# Fitting a minibinder to a PPOX class F420-dependent oxidoreductase

This site asks a binder to handle two kinds of chemistry at once. Aromatic strand residues and a hydrophobic loop lie beside a patch of arginines and lysines, so covering the nonpolar surface also means accommodating nearby charges and exposed backbone groups. The target is a PPOX class F420-dependent oxidoreductase from Actinomycetota. Every structure and outcome here is a computed view of the interface, with no laboratory measurement behind it.

Target sequence: MPSIDTDIATLSRSRYAVLRTYRRDGSPVDTPIWFVIEGRTALFRTKIGPKTRRLQARGDVQLTACDHRGTPQGAAVPGRARMLSGDEAQHGNTTLHRRYGWQWNIVPLLKIPGVTNVHRELPLREKLRRARHRGLWPDSAIVAVDL

Starting binder sequence: MKKKSKSEIKNEAFELKMAIFILIYLILLLIFSKKKKKKYMKIFYKIFKKPYKIYNRFADGDYDDD

Backbone model:
């Protein structure tokens, strides 16, 4: 369909998106993501936790291109999420790492006072190891969204 | 030819700003003088805290609701 191809093109030009997932009671949760488009599939990384539990319970999601503040910049695009594993997840992480550069591993490791960071308590040696790590971190998952 | 959107320009500027701030942060960590390091870090955090908080959400560093 021409409109869906246009929507996918709009997403692929955007550096950021908001992912809409759903709680058990049906209420939406909007979370910002770094992502990449491969054909008709969006790939993103997420910490294993509430977001991955929501996705496993309910795979229908929406992606909306956004600016760096999370403000919507296009139409919400519906999709179906699936968790990747093994080599497919590692390939997805590599593609995402290539798109976002050295910041892919560095940004989530910074310790800035007054900012919550789930990696705050990692020892310095582990942070250095993760900063240089080429593969997917053990507490992270790669999700594919079929659009 | 085709012109970048206002949003694309703002996103590119934000990415450059964040890259510069992160490099400054890493350089400040190398200061030998604990007194000077503490002084410059205090100033740096005032500037960097808010933009990093936003940026870290995309990196999935601090987001874990319900």
């Amino acid at each position: 369909m021409p409109s869906i191809d246009t929507d996918i093109a709009t997403l692929s030009r955007s550096r950021y998106a908001v992912l809409r997932t759903y709680r058990r009671d049906g209420s939406p949760v909007d979370t910002p993501i770094w992502f990449v488009i491969e054909g008709r599939t969006a790939l993103f990384r997420t910490k294993i936790g509430p977001k991955t539990r929501r996705l496993q319970a309910r795979g229908d999601v929406q992606l909306t291109a956004c600016d760096h503040r999370g403000t919507p910049q296009g139409a919400a695009v519906p999709g179906r999420a699936r968790m990747l594993s093994g080599d497919e997840a590692q390939h997805g992480n590599t593609t995402l790492h290539r798109r976002y550069g050295w910041q892919w591993n560095i940004v989530p490791l910074l310790k800035i006072p007054g900012v919550t960071n789930v990696h705050r308590e990692l020892p310095l040696r582990e942070k250095l190891r993760r900063a240089r790590h080429r593969g997917l971190w053990p507490d992270s998952a790669i999700v594919a969204v079929d659009l | 030819m085709k012109k970048k959107s206002k949003s694309e320009i703002k996103n590119e500027a934000f990415e450059l700003k964040m890259a510069i701030f992160i490099l400054i942060y890493l350089i400040l960590l190398l200061i030998f003088s604990k007194k000077k390091k503490k002084k410059y870090m205090k100033i740096f955090y005032k500037i960097f805290k808010k933009p990093y908080k936003i940026y870290n959400r995309f990196a999935d560093g601090d987001y874990d609701d319900d």

The 66-residue minibinder meets the target with two helices and an acidic tail. Each round makes one change to the parent, meaning the best design so far.

## Round 1: Alanine 59 to glutamine

Binder Ala59 ends the second helix, resting against target Trp34 and Val107 while its backbone hydrogen-bonds to Arg45. According to the prediction, glutamine makes the binder worse at holding the target. It gives up those contacts and only grazes target Thr116, Asn117 and Val118, suggesting that a longer, polar side chain does not fit the space. Alanine stays.

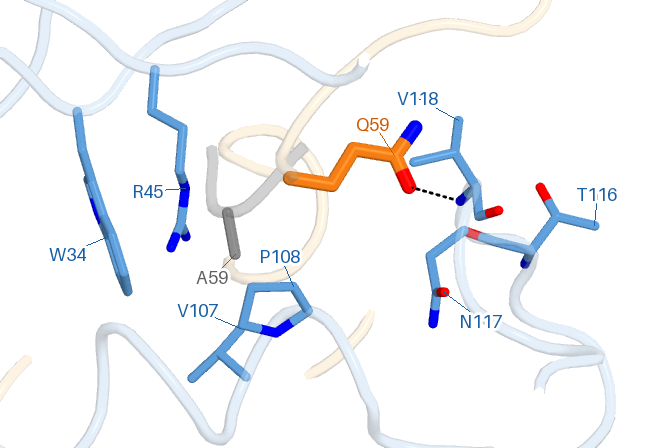
Alanine 59 to glutamine, with the old side chain gray, the new one orange and target residues including Trp34, Arg45 and Val107 blue. These views use one predicted model apiece and draw its polar contacts as dashes; only those that persist from model to model count as bonds in the text.

## Round 2: Phenylalanine 58 to methionine

Binder Phe58, on the second helix, sits among target Tyr16, Pro32, Ile33, Trp34, Cys66 and His68. With methionine, predicted binding deteriorates relative to the parent. The new residue keeps most of these neighbors and adds a backbone hydrogen bond with Trp34, but misses Cys66. A flexible chain probably fills this pocket less well than a flat ring, and phenylalanine is retained.

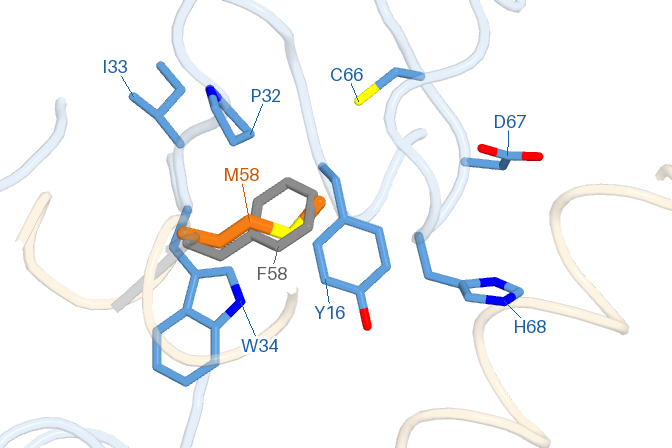
Phenylalanine 58 to methionine, with target Tyr16, Pro32, Trp34, Cys66 and His68.

## Round 3: Tyrosine 52 to methionine

Binder Tyr52, on the second helix, lies against target Val107, Leu110, Ile112 and Val115. It also hydrogen-bonds to Asn117 and to the backbone of Val107 and Leu110. Methionine seems to hurt modelled binding. It touches only Leu110 and Ile112 and makes none of those bonds, so hydrophobic bulk alone appears to be an incomplete substitute. Tyrosine stays.

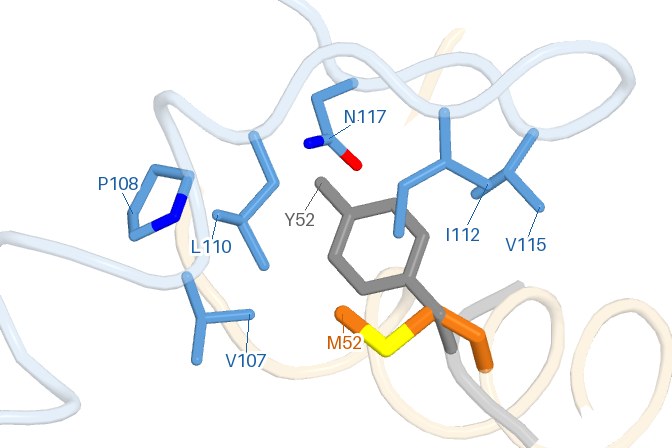
Tyrosine 52 to methionine, with target Val107, Leu110, Ile112 and Asn117.

## Round 4: Tyrosine 63 to lysine

Binder Tyr63, in the tail, has no lasting contact with the target in this parent. If it becomes lysine, binding is predicted to be comparable. Lysine merely brushes target Lys47, Thr116 and Val118, so there may be little to gain or lose in this arrangement of the tail. The change is not carried forward.

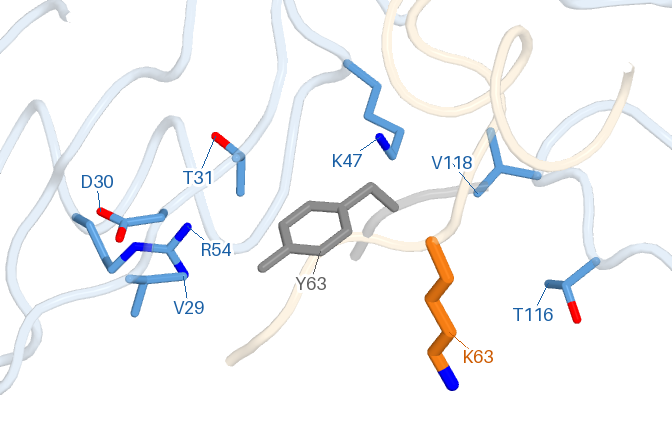
Tyrosine 63 to lysine, with target Lys47, Thr116 and Val118.

## Round 5: Aspartate 60 to leucine

Binder Asp60 begins the tail, touching target Thr46 and Lys47, hydrogen-bonding to the Lys47 backbone and forming a salt bridge with Lys51. According to the structural model, leucine leaves binding essentially unaffected. It settles against target Arg45, Thr46 and Pro108, and this packing may offset the lost polar interactions. The parent keeps aspartate.

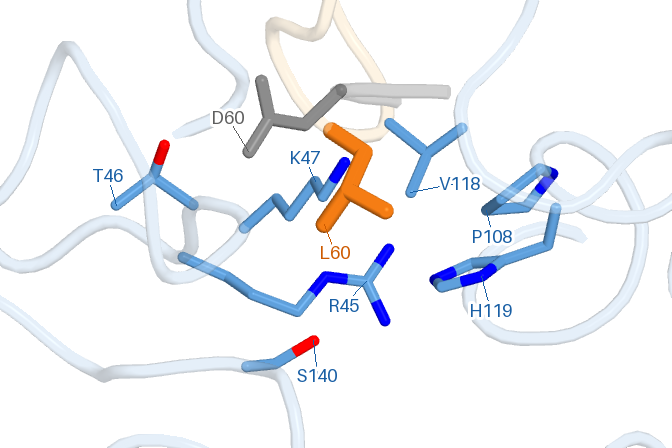
Aspartate 60 to leucine, with target Arg45, Thr46, Lys47 and Pro108.

## Round 6: Phenylalanine 58 to glutamate

The ring of binder Phe58 occupies the pocket around target Tyr16, Pro32 and Trp34. The prediction is that glutamate makes the binder far worse at holding the target. No reliable bound arrangement emerges, so new contacts cannot be assigned. The likely problem is the cost of taking a carboxylate out of water and into largely nonpolar surroundings. The change is dropped.

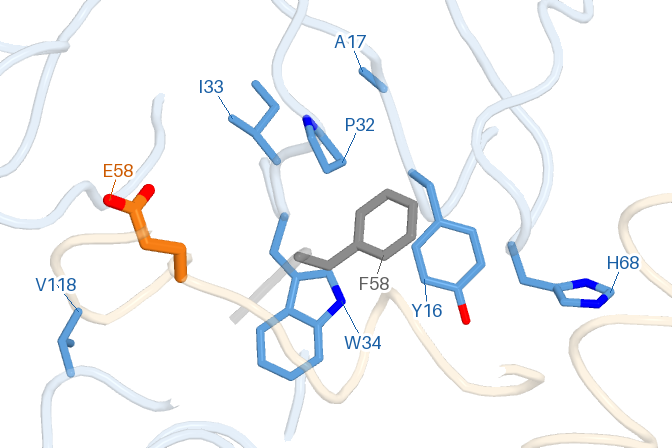
Phenylalanine 58 to glutamate, laid onto the parent's pose, with target Tyr16, Pro32, Ile33 and Trp34.

## Round 7: Tyrosine 63 to valine

Binder Tyr63 still lacks a steady partner on the target. With valine in its place, computed binding remains about level with the parent's. Valine does reach target Thr116 and Val118, but this small contact apparently adds little overall. Tyrosine remains.

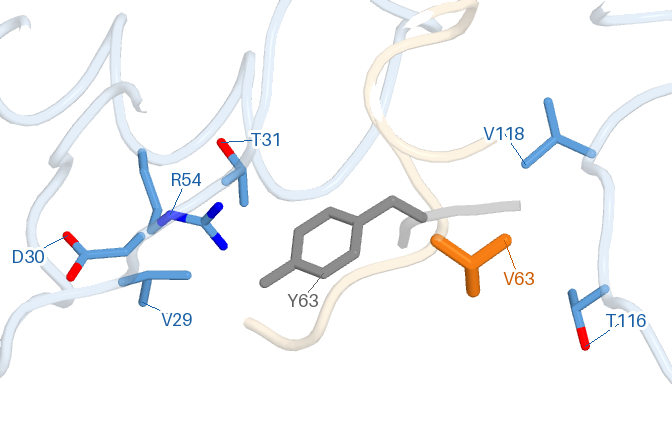
Tyrosine 63 to valine, with target Thr31, Arg54, Thr116 and Val118.

## Round 8: Aspartate 62 to threonine

Binder Asp62, also in the tail, only skims target Thr116 and Val118. Threonine seems to help predicted binding, and this variant becomes the parent.

Thr62 rests against target Thr116. Nearby, binder Asp60 gains packing and a salt bridge with target Arg45, plus a hydrogen bond to Ser140. A neutral, branched residue may suit this uncharged spot and help seat the tail, so part of the benefit could be indirect.

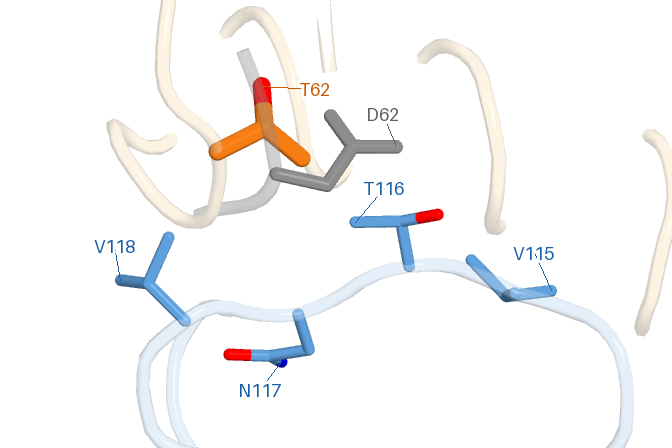
Aspartate 62 to threonine, with target Val115, Thr116, Asn117 and Val118.

## Round 9: Aspartate 60 to leucine

Binder Asp60 now forms salt bridges with target Arg45 and Lys47, and hydrogen bonds with Ser140 and the Lys47 backbone. If leucine replaces it in this parent, binding is expected to be poorer, so aspartate is kept.

Leucine preserves the packing against target Arg45, Thr46 and Lys47 but none of the polar bonds. The same change is neutral in round 5, whose parent differs only at position 62. With Thr62 present, aspartate seems better placed and therefore costlier to remove.

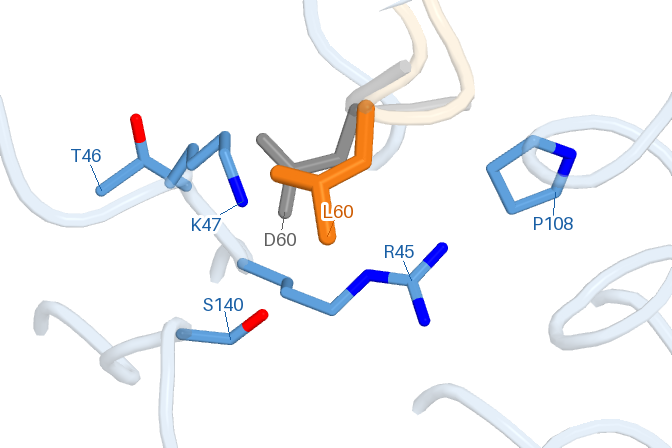
Aspartate 60 to leucine, with target Arg45, Thr46, Lys47 and Ser140.

## Round 10: Leucine 26 to phenylalanine

Binder Leu26, on the first helix, makes no consistent contact with the target. According to the structural model, phenylalanine increases binding, and it joins Thr62 in the new parent.

The ring reaches target Ile106 and Leu110, probably covering hydrophobic surface that leucine leaves open. The gain comes even though binder Tyr55 loses its contact and hydrogen bond with target Gln103, and binder Lys2 approaches the like-charged target Arg13.

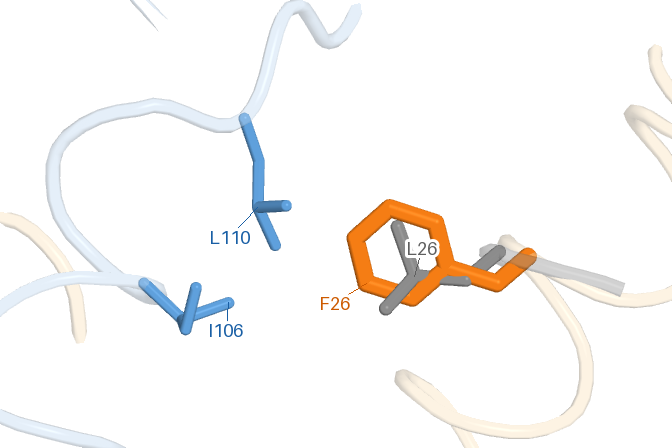
Leucine 26 to phenylalanine, with target Ile106 and Leu110.

## Round 11: Tyrosine 52 to asparagine

Binder Tyr52 combines packing and hydrogen bonding along the target stretch from Val107 to Asn117. With asparagine, predicted binding deteriorates sharply, and the binder cannot be placed on the target with confidence. Asparagine can form hydrogen bonds, but is probably too short to reach the same partners and lacks the ring's surface. Together with round 3, this suggests the position needs both bulk and a polar tip. Tyrosine stays.

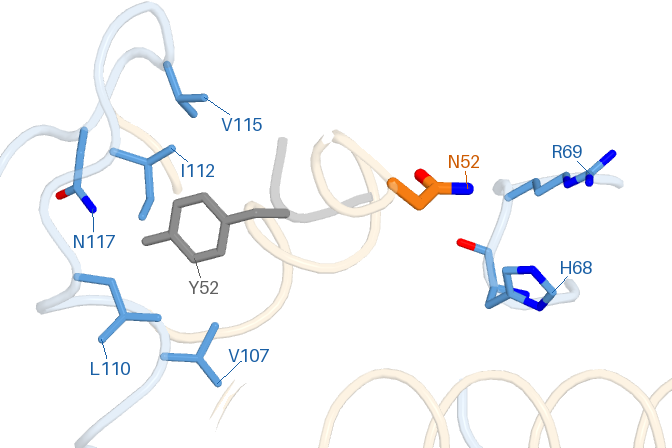
Tyrosine 52 to asparagine, laid onto the parent's pose, with target Val107, Leu110, Ile112 and Asn117.

## Round 12: Phenylalanine 26 to tryptophan

Binder Phe26 leans on target Ile106 and Leu110. In the prediction, tryptophan makes the binder worse at holding the target. The larger ring finds no stable contact, perhaps because it cannot adopt the same orientation. With leucine also failing to engage, shape seems to matter more than sheer size. Phenylalanine is retained.

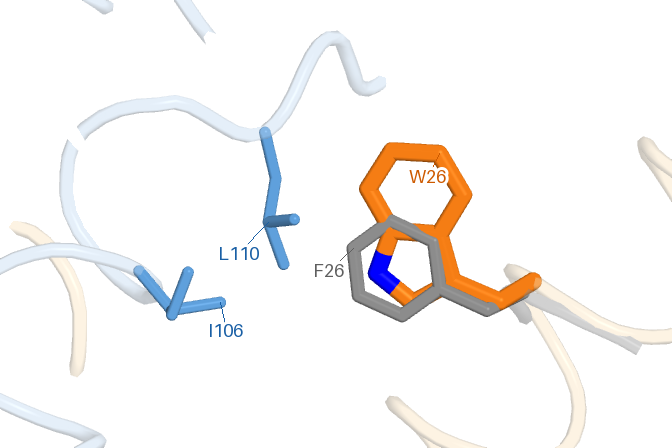
Phenylalanine 26 to tryptophan, with target Ile106 and Leu110.

## Round 13: Tyrosine 55 to arginine

Binder Tyr55, on the second helix, covers target Trp34 and Val107. With arginine, computed binding falls far below the parent's. There is no trustworthy pose from which to read contacts, but a flexible, charged side chain is plausibly a poor replacement for a ring on this nonpolar surface. The change is discarded.

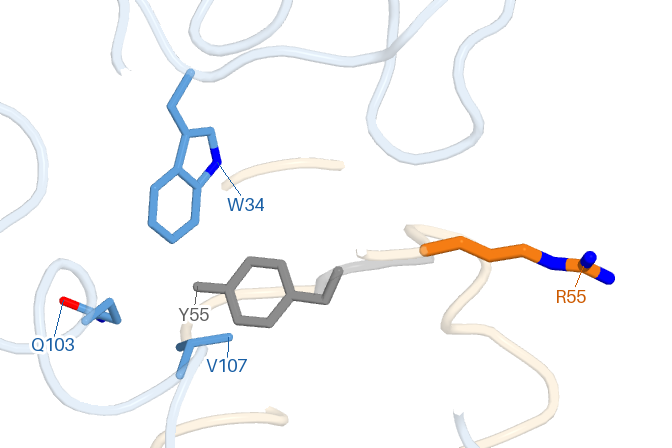
Tyrosine 55 to arginine, laid onto the parent's pose, with target Trp34, Gln103 and Val107.

## Round 14: Phenylalanine 58 to histidine

In this parent, binder Phe58 contacts target Tyr16, Pro32, Ile33, Trp34 and Cys66. If histidine takes its place, binding is predicted to be much poorer.

Histidine gains hydrogen bonds to the target backbone at Trp34 and His68 but loses Ile33 and Cys66. Those bonds apparently cannot compensate for a smaller, more polar ring. As with methionine and glutamate, the result points to a pocket that prefers full hydrophobic filling. Phenylalanine stays.

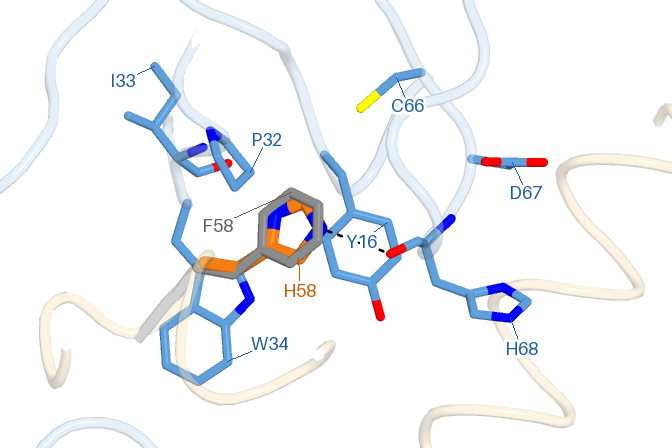
Phenylalanine 58 to histidine, with target Tyr16, Ile33, Trp34, Cys66 and His68.

## Round 15: Asparagine 56 to glutamine

Binder Asn56, on the second helix, hydrogen-bonds to the backbone of target Thr116. The structural model has glutamine greatly decreasing binding, so asparagine remains.

Glutamine loses that bond and lies against target Val115, while binder Tyr63 and Asp65 lose touch with target Pro50. An extra methylene probably carries the amide past its partner, although these shifts may not fully explain so large an effect.

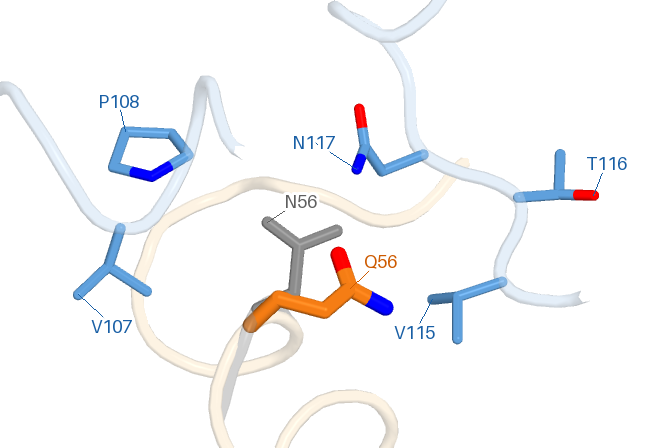
Asparagine 56 to glutamine, with target Val115, Thr116 and Asn117.

## Round 16: Tyrosine 63 to aspartate

Binder Tyr63, unengaged in the starting design, now lies against target Lys47, Pro50 and Val118. According to the prediction, aspartate makes the binder far worse at holding the target, and the change is dropped.

Aspartate finds no steady partner despite the basic patch nearby. Binder Asn56 and Asp60 also lose their hydrogen bonds to the target backbone. The ring may now brace the tail, which would explain why lysine and valine are tolerated earlier, before it engages. However, both parent and replacement differ, so the added charge could also be responsible.

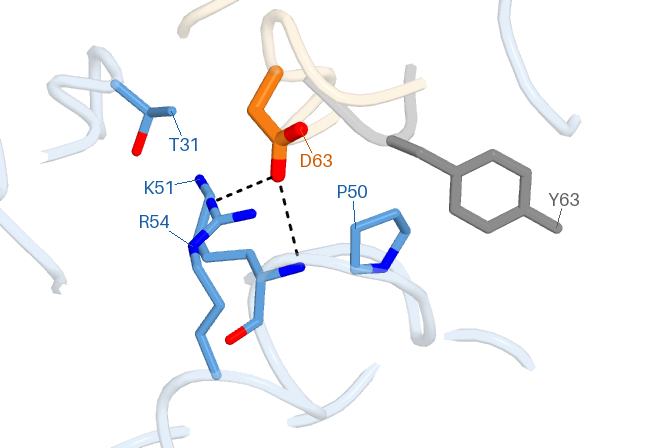
Tyrosine 63 to aspartate, with the parent laid onto the variant's pose near target Thr31, Pro50, Lys51 and Arg54.

## The resulting design

The best design overall is the parent established in round 10, carrying aspartate 62 to threonine and leucine 26 to phenylalanine. Its predicted binding is far better than that of the starting design, and its interface is modelled with confidence.

Final binder sequence: MKKKSKSEIKNEAFELKMAIFILIYFILLLIFSKKKKKKYMKIFYKIFKKPYKIYNRFADGTYDDD

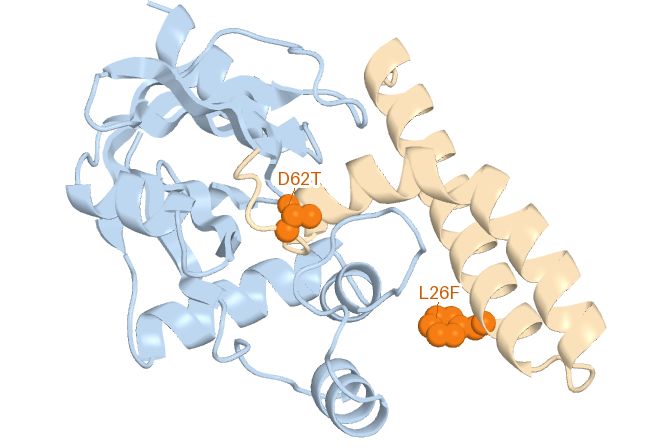
The whole final complex, with the target pale blue, the binder pale orange and the changed side chains, Phe26 and Thr62, as orange spheres.

## What this target wants from a binder

The predictions favor an aromatic core on the binder's second helix. Position 58 wants a nonpolar ring in the pocket around target Trp34 and Cys66. Position 52 wants tyrosine's combination of packing and hydrogen bonding, and Tyr55 suits the surface of target Trp34 and Val107. Beside these rings, short side chains fare better: asparagine at 56 to meet the target backbone, and alanine at 59.

Around that core, they favor phenylalanine at binder position 26 against target Ile106 and Leu110, and threonine at 62 against target Thr116. With the tail seated this way, binder Asp60 pairs with target Arg45 and Lys47, and binder Tyr63 is worth keeping.

The predictions argue against charged or small polar replacements for the core rings, methionine at 52 or 58, glutamine at 56 or 59, tryptophan at 26 and aspartate at 63. Tail positions that look tolerant deserve another check whenever a neighbor changes.